Side-chain replacements in a minibinder against TolA

The target is the cell envelope integrity inner membrane protein TolA.

Target sequence: MNRKVYLLAATLLIGCQGNDQQSQKQKQEFRVVNSWANDFINAVMGDFSDINEYAGRSCTIRVHQPKGSHKITGMRVVEGDTRLCIAATKAIQAASDKGVLPLTPGPVGEEFPLDINP

Starting binder sequence: DEEPVLTISPKPMTDEEIDKIVEEAKKKFKEAGLPEEGEKYEKEIKELVKEAREEGERPPKIMIYFYFKVMFKEALKQQ

Computed backbone of the complex, before any changes:
């Protein structure tokens, strides 16, 4: 991309940097949410040692986790295999009871769906 | 649904699964008249996935869809 010769090259750069800054903001938001998602998954997997016994099954659970809390305060099974959903609820509750669930980042609301797909 | 959906799975996505999701997203960009934004999306998501892997993280399926939704919504607003 061509660069403006002086501060008005900064105007073209601001156009490109404005698009780049929106892109960098989106990338940073991705990194924050991605890091949280990985931590959450690892915390639940730590209490889900038998998850592979449910291979090929699915379960969707909506959870409520208040901002600033490491604990789930509500869970609702939406759909899925009954045995997997019971096991998944137990694993999520165990992680919550241990306080190992990460704090929910700003872009993620206090209620969010979990898809368990061993 | 506009909310991120967190997928819990014992196995990481393969590169082939990632490529399939990316190609479907690019098709949606192309259908909306935004093929250049689709190419930008592909470049950026692959960079982010590589970056996450280098830090020892799994590339979670939901984050690939999340980034598509954010970029697609923003690109439509620019039209």
């Amino acid at each position: 991309m061509n660069r403006k010769v002086y501060l008005l090259a900064a105007t073209l750069l601001i156009g490109c940097q404005g698009n780049d800054q929106q892109s960098q903001k989106q990338k940073q938001e991705f990194r924050v949410v991605n890091s949280w998602a990985n931590d959450f998954i690892n915390a639940v997997m730590g209490d889900f040692s038998d998850i592979n016994e449910y291979a090929g099954r699915s379960c969707t659970i909506r959870v409520h986790q208040p901002k600033g809390s490491h604990k789930i305060t509500g869970m609702r099974v939406v759909e899925g295999d009954t045995r997997l959903c019971i096991a998944a609820t137990k694993a999520i509750q165990a992680a919550s009871d241990k306080g190992v669930l990460p704090l929910t980042p700003g872009p993620v609301g206090e209620e969010f769906p979990l898809d368990i797909n061993p | 649904d506009e909310e991120p959906v967190l997928t819990i799975s014992p196995k990481p996505m393969t590169d082939e699964e990632i490529d399939k999701i990316v190609e479907e997203a690019k098709k949606k960009f192309k259908e909306a008249g935004l093929p250049e934004e689709g190419e930008k999306y592909e470049k950026e998501i692959k960079e982010l996935v590589k970056e996450a892997r280098e830090e020892g993280e799994r590339p979670p399926k939901i984050m690939i869809y999340f980034y598509f939704k954010v970029m697609f919504k923003e690109a439509l607003k620019q039209q």

All structures and changes in binding described here are computed predictions, not experimental observations.

Trial 1 makes the replacement P59V in a binder loop. The variant's predicted affinity is far higher than that of the starting design. Binder Pro59 has no stable partner, whereas valine rests against target Phe30, and the neighbouring binder Arg58 gains a backbone hydrogen bond to target Asn34. Covering the aromatic ring with a branched, nonpolar side chain probably helps. This variant becomes the incumbent, the best design so far and the basis for further replacements.

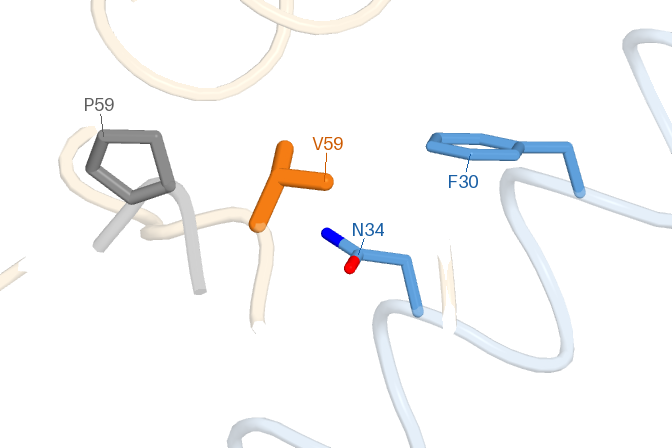
P59V beside target Phe30 and Asn34, with the old side chain gray, the new one orange and target residues blue. Each close-up shows one of several predicted models, with close polar atoms joined by dashes; the description keeps to bonds found in a majority of the models.

Trial 2 tries Y67I in the binder's third helix, and the predicted call is no real difference. Tyrosine lies against target Gln26, Lys27 and Phe30; isoleucine keeps only Phe30, while binder Glu44 gains a salt bridge to target Lys27. The ring's wider reach seems dispensable, and the incumbent stays.

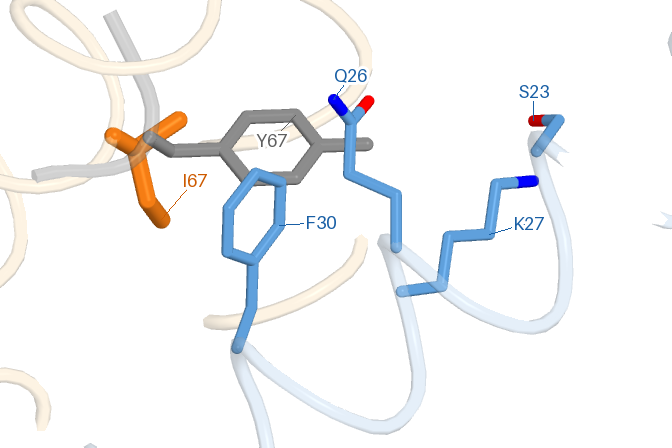
Y67I with target Ser23, Gln26, Lys27 and Phe30.

Trial 3 combines V5T+Y67F+V70M, and modelling suggests better binding. Binder Thr5 keeps valine's contact with target Pro113 but loses target Asp115. In the third helix, binder Phe67 retains tyrosine's partners, while the longer Met70 reaches target Glu29 as well as Gln26, making a backbone hydrogen bond to the latter. No single replacement can take the credit, and all three are carried forward.

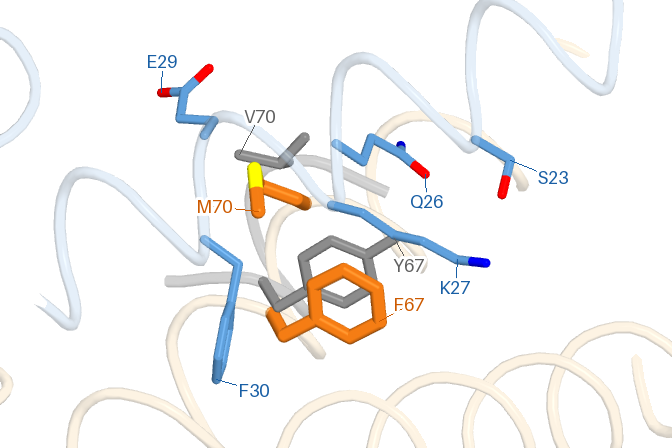
Y67F+V70M with target Ser23, Gln26, Lys27, Glu29 and Phe30.

Trial 4 sets L6Y+E51P+M63L against the incumbent, which holds a large predicted advantage and stays. In the incumbent, binder Leu6 sits among target Trp36, Phe40, Ile41 and Leu114, binder Glu51 pairs with target Arg31, and binder Met63 meets target Phe30, Val33 and Asn34. The variant cannot be placed reliably, so its contacts are unknown. Tyrosine may crowd a nonpolar site, or proline may disrupt the second helix, but the effects cannot be separated.

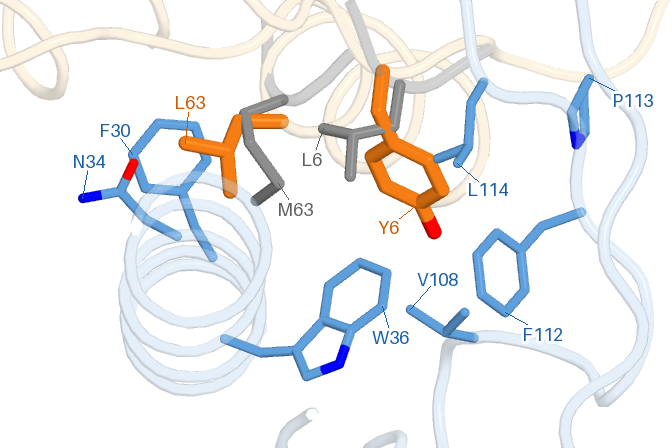
L6Y+M63L with target residues including Phe30, Asn34, Trp36 and Leu114.

Trial 5 introduces E57L in a binder loop. The variant's affinity is expected to be lower than the incumbent's. Both side chains lie against target Asn38, so the contacts offer little explanation, though leucine may suit this polar neighbourhood less well. The binder keeps Glu57.

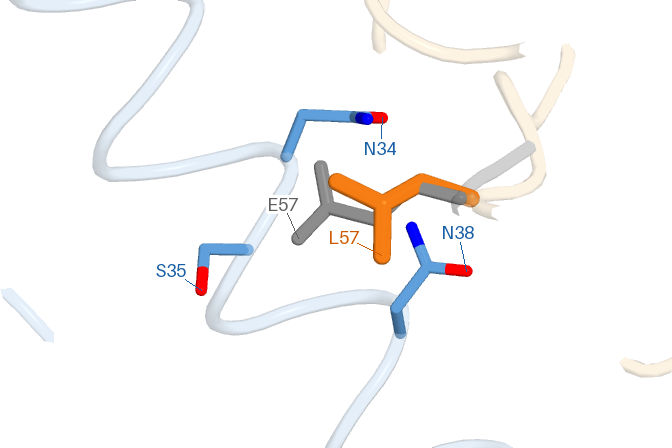
E57L with target Asn34, Ser35 and Asn38.

Trial 6 tests I8S in the binder's strand, and the computed call is far worse. Binder Ile8 nestles among target Phe40, Val44, Met45, Leu114 and Ile116, while its backbone hydrogen bonds to those of target Asp115 and Asn117. Serine merely grazes target Met45 and loses those bonds. Nonpolar bulk here appears to anchor the strand, and isoleucine stays.

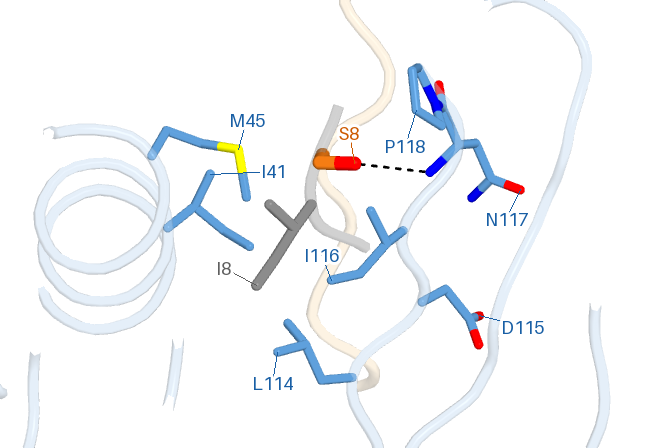
I8S with target residues including Met45, Leu114, Asp115, Ile116 and Asn117.

Trial 7 makes V59A, and the calculation suggests poorer binding. Valine leans on target Phe30, but alanine only brushes that ring and target Asn34. As in trial 1, reaching the ring seems to matter, and the binder retains Val59.

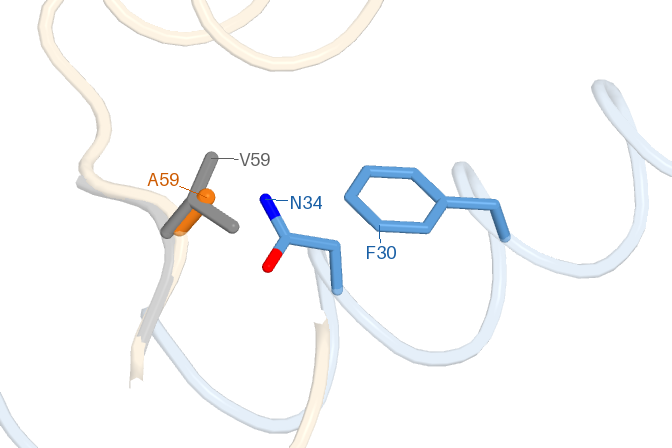
V59A with target Phe30 and Asn34.

Trial 8 compares the loop replacement P60S with the incumbent, and predicted binding strongly favors the incumbent. Proline only skims target Asn34, Ala37 and Ile41, and serine skims the first two. However, binder Val59 loses its contact with target Phe30, so the rigid proline may be positioning its neighbour in this version of the loop. The variant is dropped.

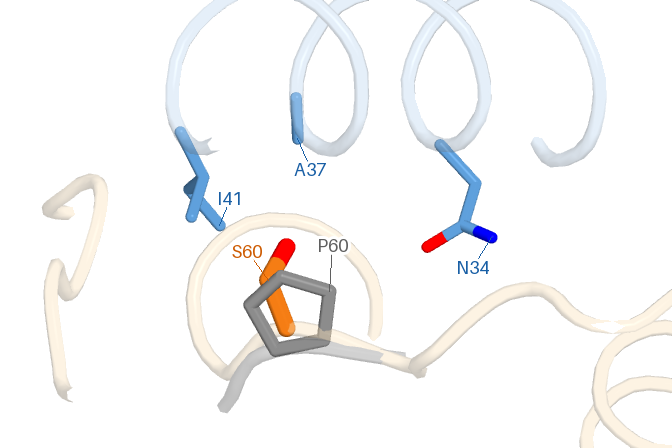
P60S with target Asn34, Ala37 and Ile41.

Trial 9 brings together I8A+L48F+E51H+E57Q. The variant's modelled affinity is far below the incumbent's. Binder Ala8 preserves the backbone pairing but, of isoleucine's nonpolar partners, keeps only target Ile116. Binder Phe48 trades target Lys27 for Asn34, binder His51 loses the salt bridge to target Arg31, and binder Gln57 makes only glancing contacts. Lost packing and charge pairing could both contribute, and none of the four is kept.

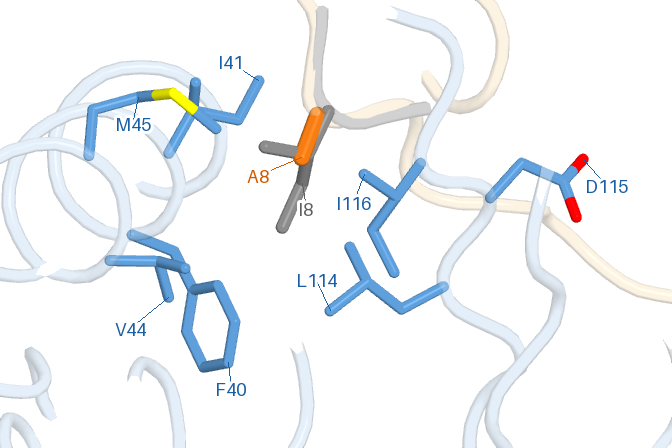
I8A with target residues including Phe40, Val44, Met45, Leu114 and Ile116.

Trial 10 tries E3Q near the binder's amino terminus, and the predicted verdict is worse. Glutamate forms a salt bridge with target Arg62 and rests on target Pro113. Glutamine, similar in size but neutral, only brushes target Glu111, Phe112 and Pro113. The negative charge is probably what counts, and it stays.

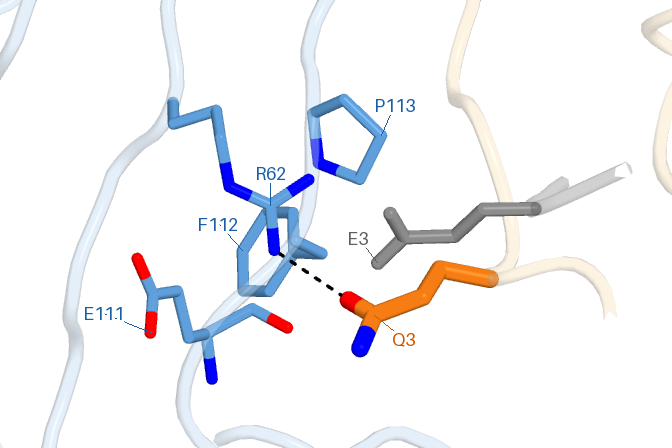
E3Q with target Arg62, Glu111, Phe112 and Pro113.

Trial 11 makes E23D+V59P+E74K, and modelling points to much poorer binding. Binder position 23, in the first helix, has no lasting target contact either way, and binder position 74 meets target Gln22 with either charge. Restoring binder Pro59 gives up the contact with target Phe30. Trial 1 makes that the likeliest cause, although the other replacements may contribute. The incumbent stands.

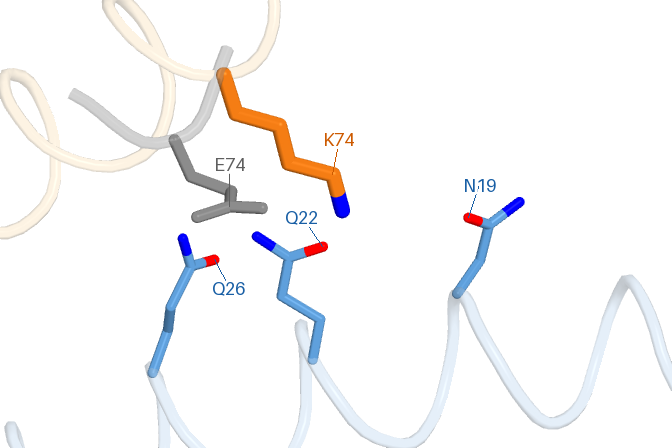
E74K with target Asn19, Gln22 and Gln26.

Trial 12 weighs L6F against the incumbent, and the predicted advantage goes to the incumbent. The strand's backbone bonds to target Pro113 and Asp115 survive, as do contacts with target Trp36 and Leu114. Phenylalanine, though, exchanges target Phe40 and Ile41 for Ala37, Val108 and Phe112, and binder Ile8 also loses target Phe40. Shape seems to matter more than added bulk, and leucine remains.

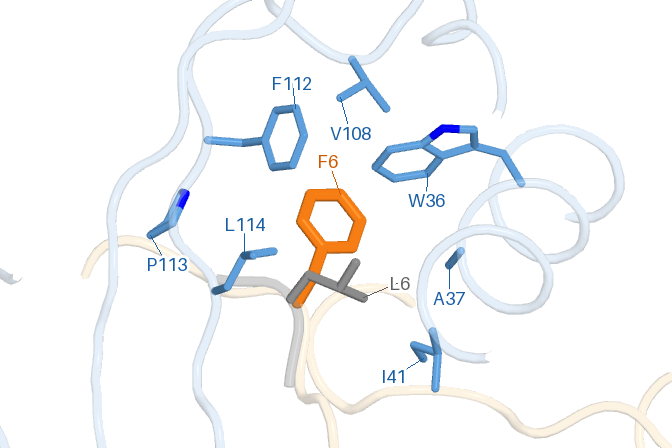
L6F with target residues including Trp36, Ala37, Ile41, Val108 and Phe112.

Trial 13 combines P4L+A52L+P60S+F66L. The variant's computed affinity is higher than the incumbent's. Binder position 4 stays at the fringe, near target Pro113. In the second helix, binder Leu52 reaches target Arg31, which alanine does not. In the third, binder Leu66 keeps target Val33 and Pro107 and trades target Glu29 for Phe30, a more natural partner for a nonpolar side chain. Binder Ser60 now hydrogen bonds to target Asn34 through both backbone and side chain. Those bonds are absent when P60S is tried alone, so its effect seems to depend on its company. All four replacements enter the incumbent, their separate contributions unresolved.

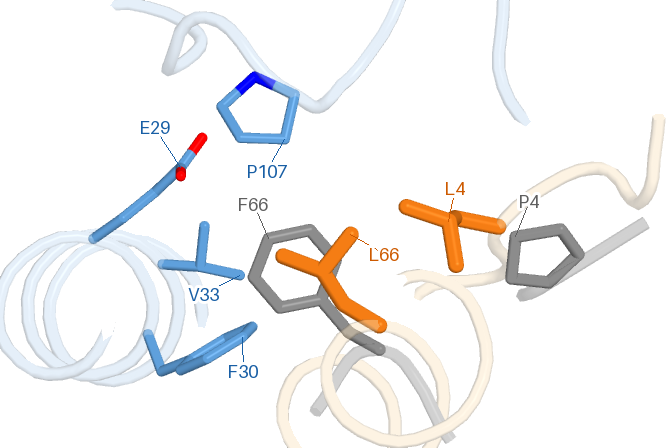
P4L+F66L with target Glu29, Phe30, Val33 and Pro107.

Trial 14 tests L4T+L66I+F67L, and the modelled call is worse. Binder positions 66 and 67 keep their partners, and position 4 still makes only light contact. Elsewhere, binder Glu3 loses target Arg62 and Pro113, and binder Pro10 loses target Ile51. Loosening at both ends of the strand may explain the result, but it cannot be traced to one replacement. The set is discarded.

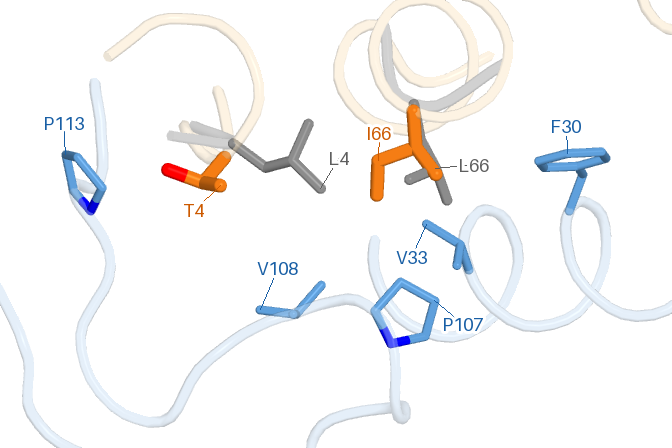
L4T+L66I with target Phe30, Val33, Pro107, Val108 and Pro113.

Trial 15 makes F67G, and the calculation suggests essentially unchanged binding. Phenylalanine lies against target Phe30, which glycine hardly reaches. Binder Leu48 picks up contact with that ring, perhaps compensating. As in trial 2, an aromatic side chain seems optional here. The incumbent is retained.

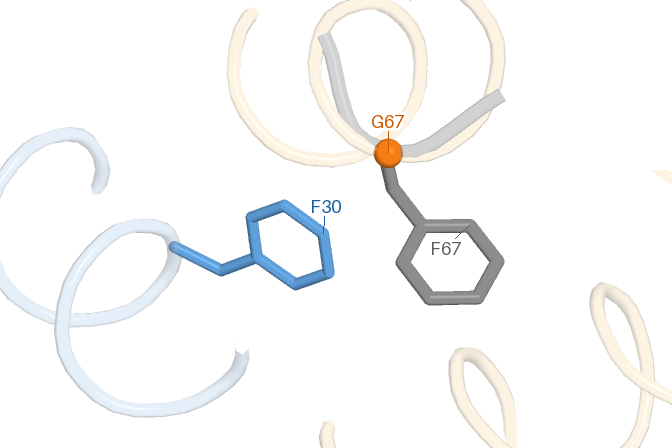
F67G with target Phe30.

Trial 16 sets M70R against the incumbent, and the prediction is roughly a tie. Arginine keeps methionine's contact with target Phe30 and adds a salt bridge to target Glu29. The cost of drawing charged groups away from water may cancel their attraction. The binder keeps Met70.

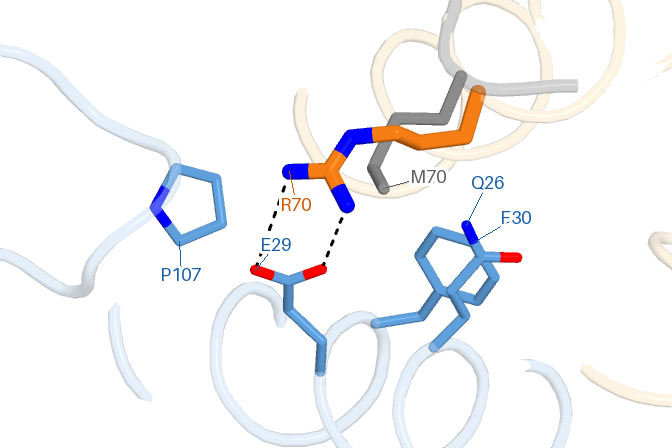
M70R with target Gln26, Glu29, Phe30 and Pro107.

The best design overall is the incumbent from trial 13. It carries P4L+V5T+A52L+P59V+P60S+F66L+Y67F+V70M and is predicted to bind far better than the starting design, with a confidently modelled interface.

Final binder sequence: DEELTLTISPKPMTDEEIDKIVEEAKKKFKEAGLPEEGEKYEKEIKELVKELREEGERVSKIMIYLFFKMMFKEALKQQ

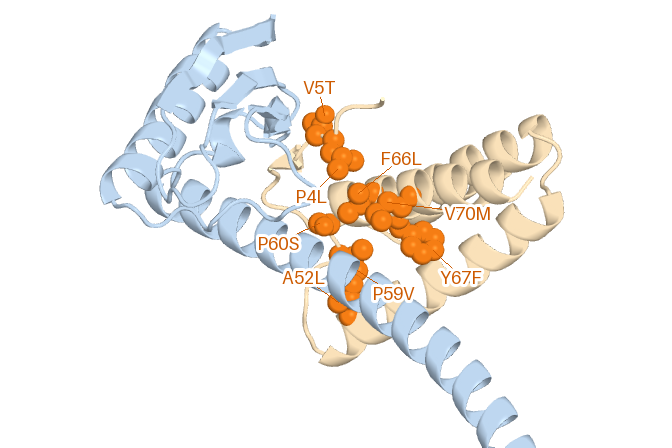
The whole final complex, with the target pale blue, the binder pale orange and side chains that differ from the start as orange spheres.

The predictions favor a binder whose strand pairs with the target backbone from Pro113 to Asn117 and sets aliphatic side chains into the nonpolar patch around target Trp36, Phe40, Val44 and Ile116. Binder Leu6 and Ile8 fill that role. Around them, the predictions favor a negative charge at binder position 3, facing target Arg62, and glutamate over leucine at binder position 57, near target Asn34 and Asn38. Binder Glu51 complements target Lys27 and Arg31, though it is never tested alone.

The other main patch centres on target Phe30. Valine is preferred at binder position 59, although its direct contact with the ring does not persist in the final model, where binder Met63, Leu66 and their nonpolar helix neighbours cover it. Binder positions 67 and 70 are more forgiving. By these predictions, the things to avoid are a small side chain at binder position 8, an aromatic one at 6, loss of the charge at 3, proline or alanine at 59, and serine at 60 without the surroundings that let it hydrogen bond to target Asn34.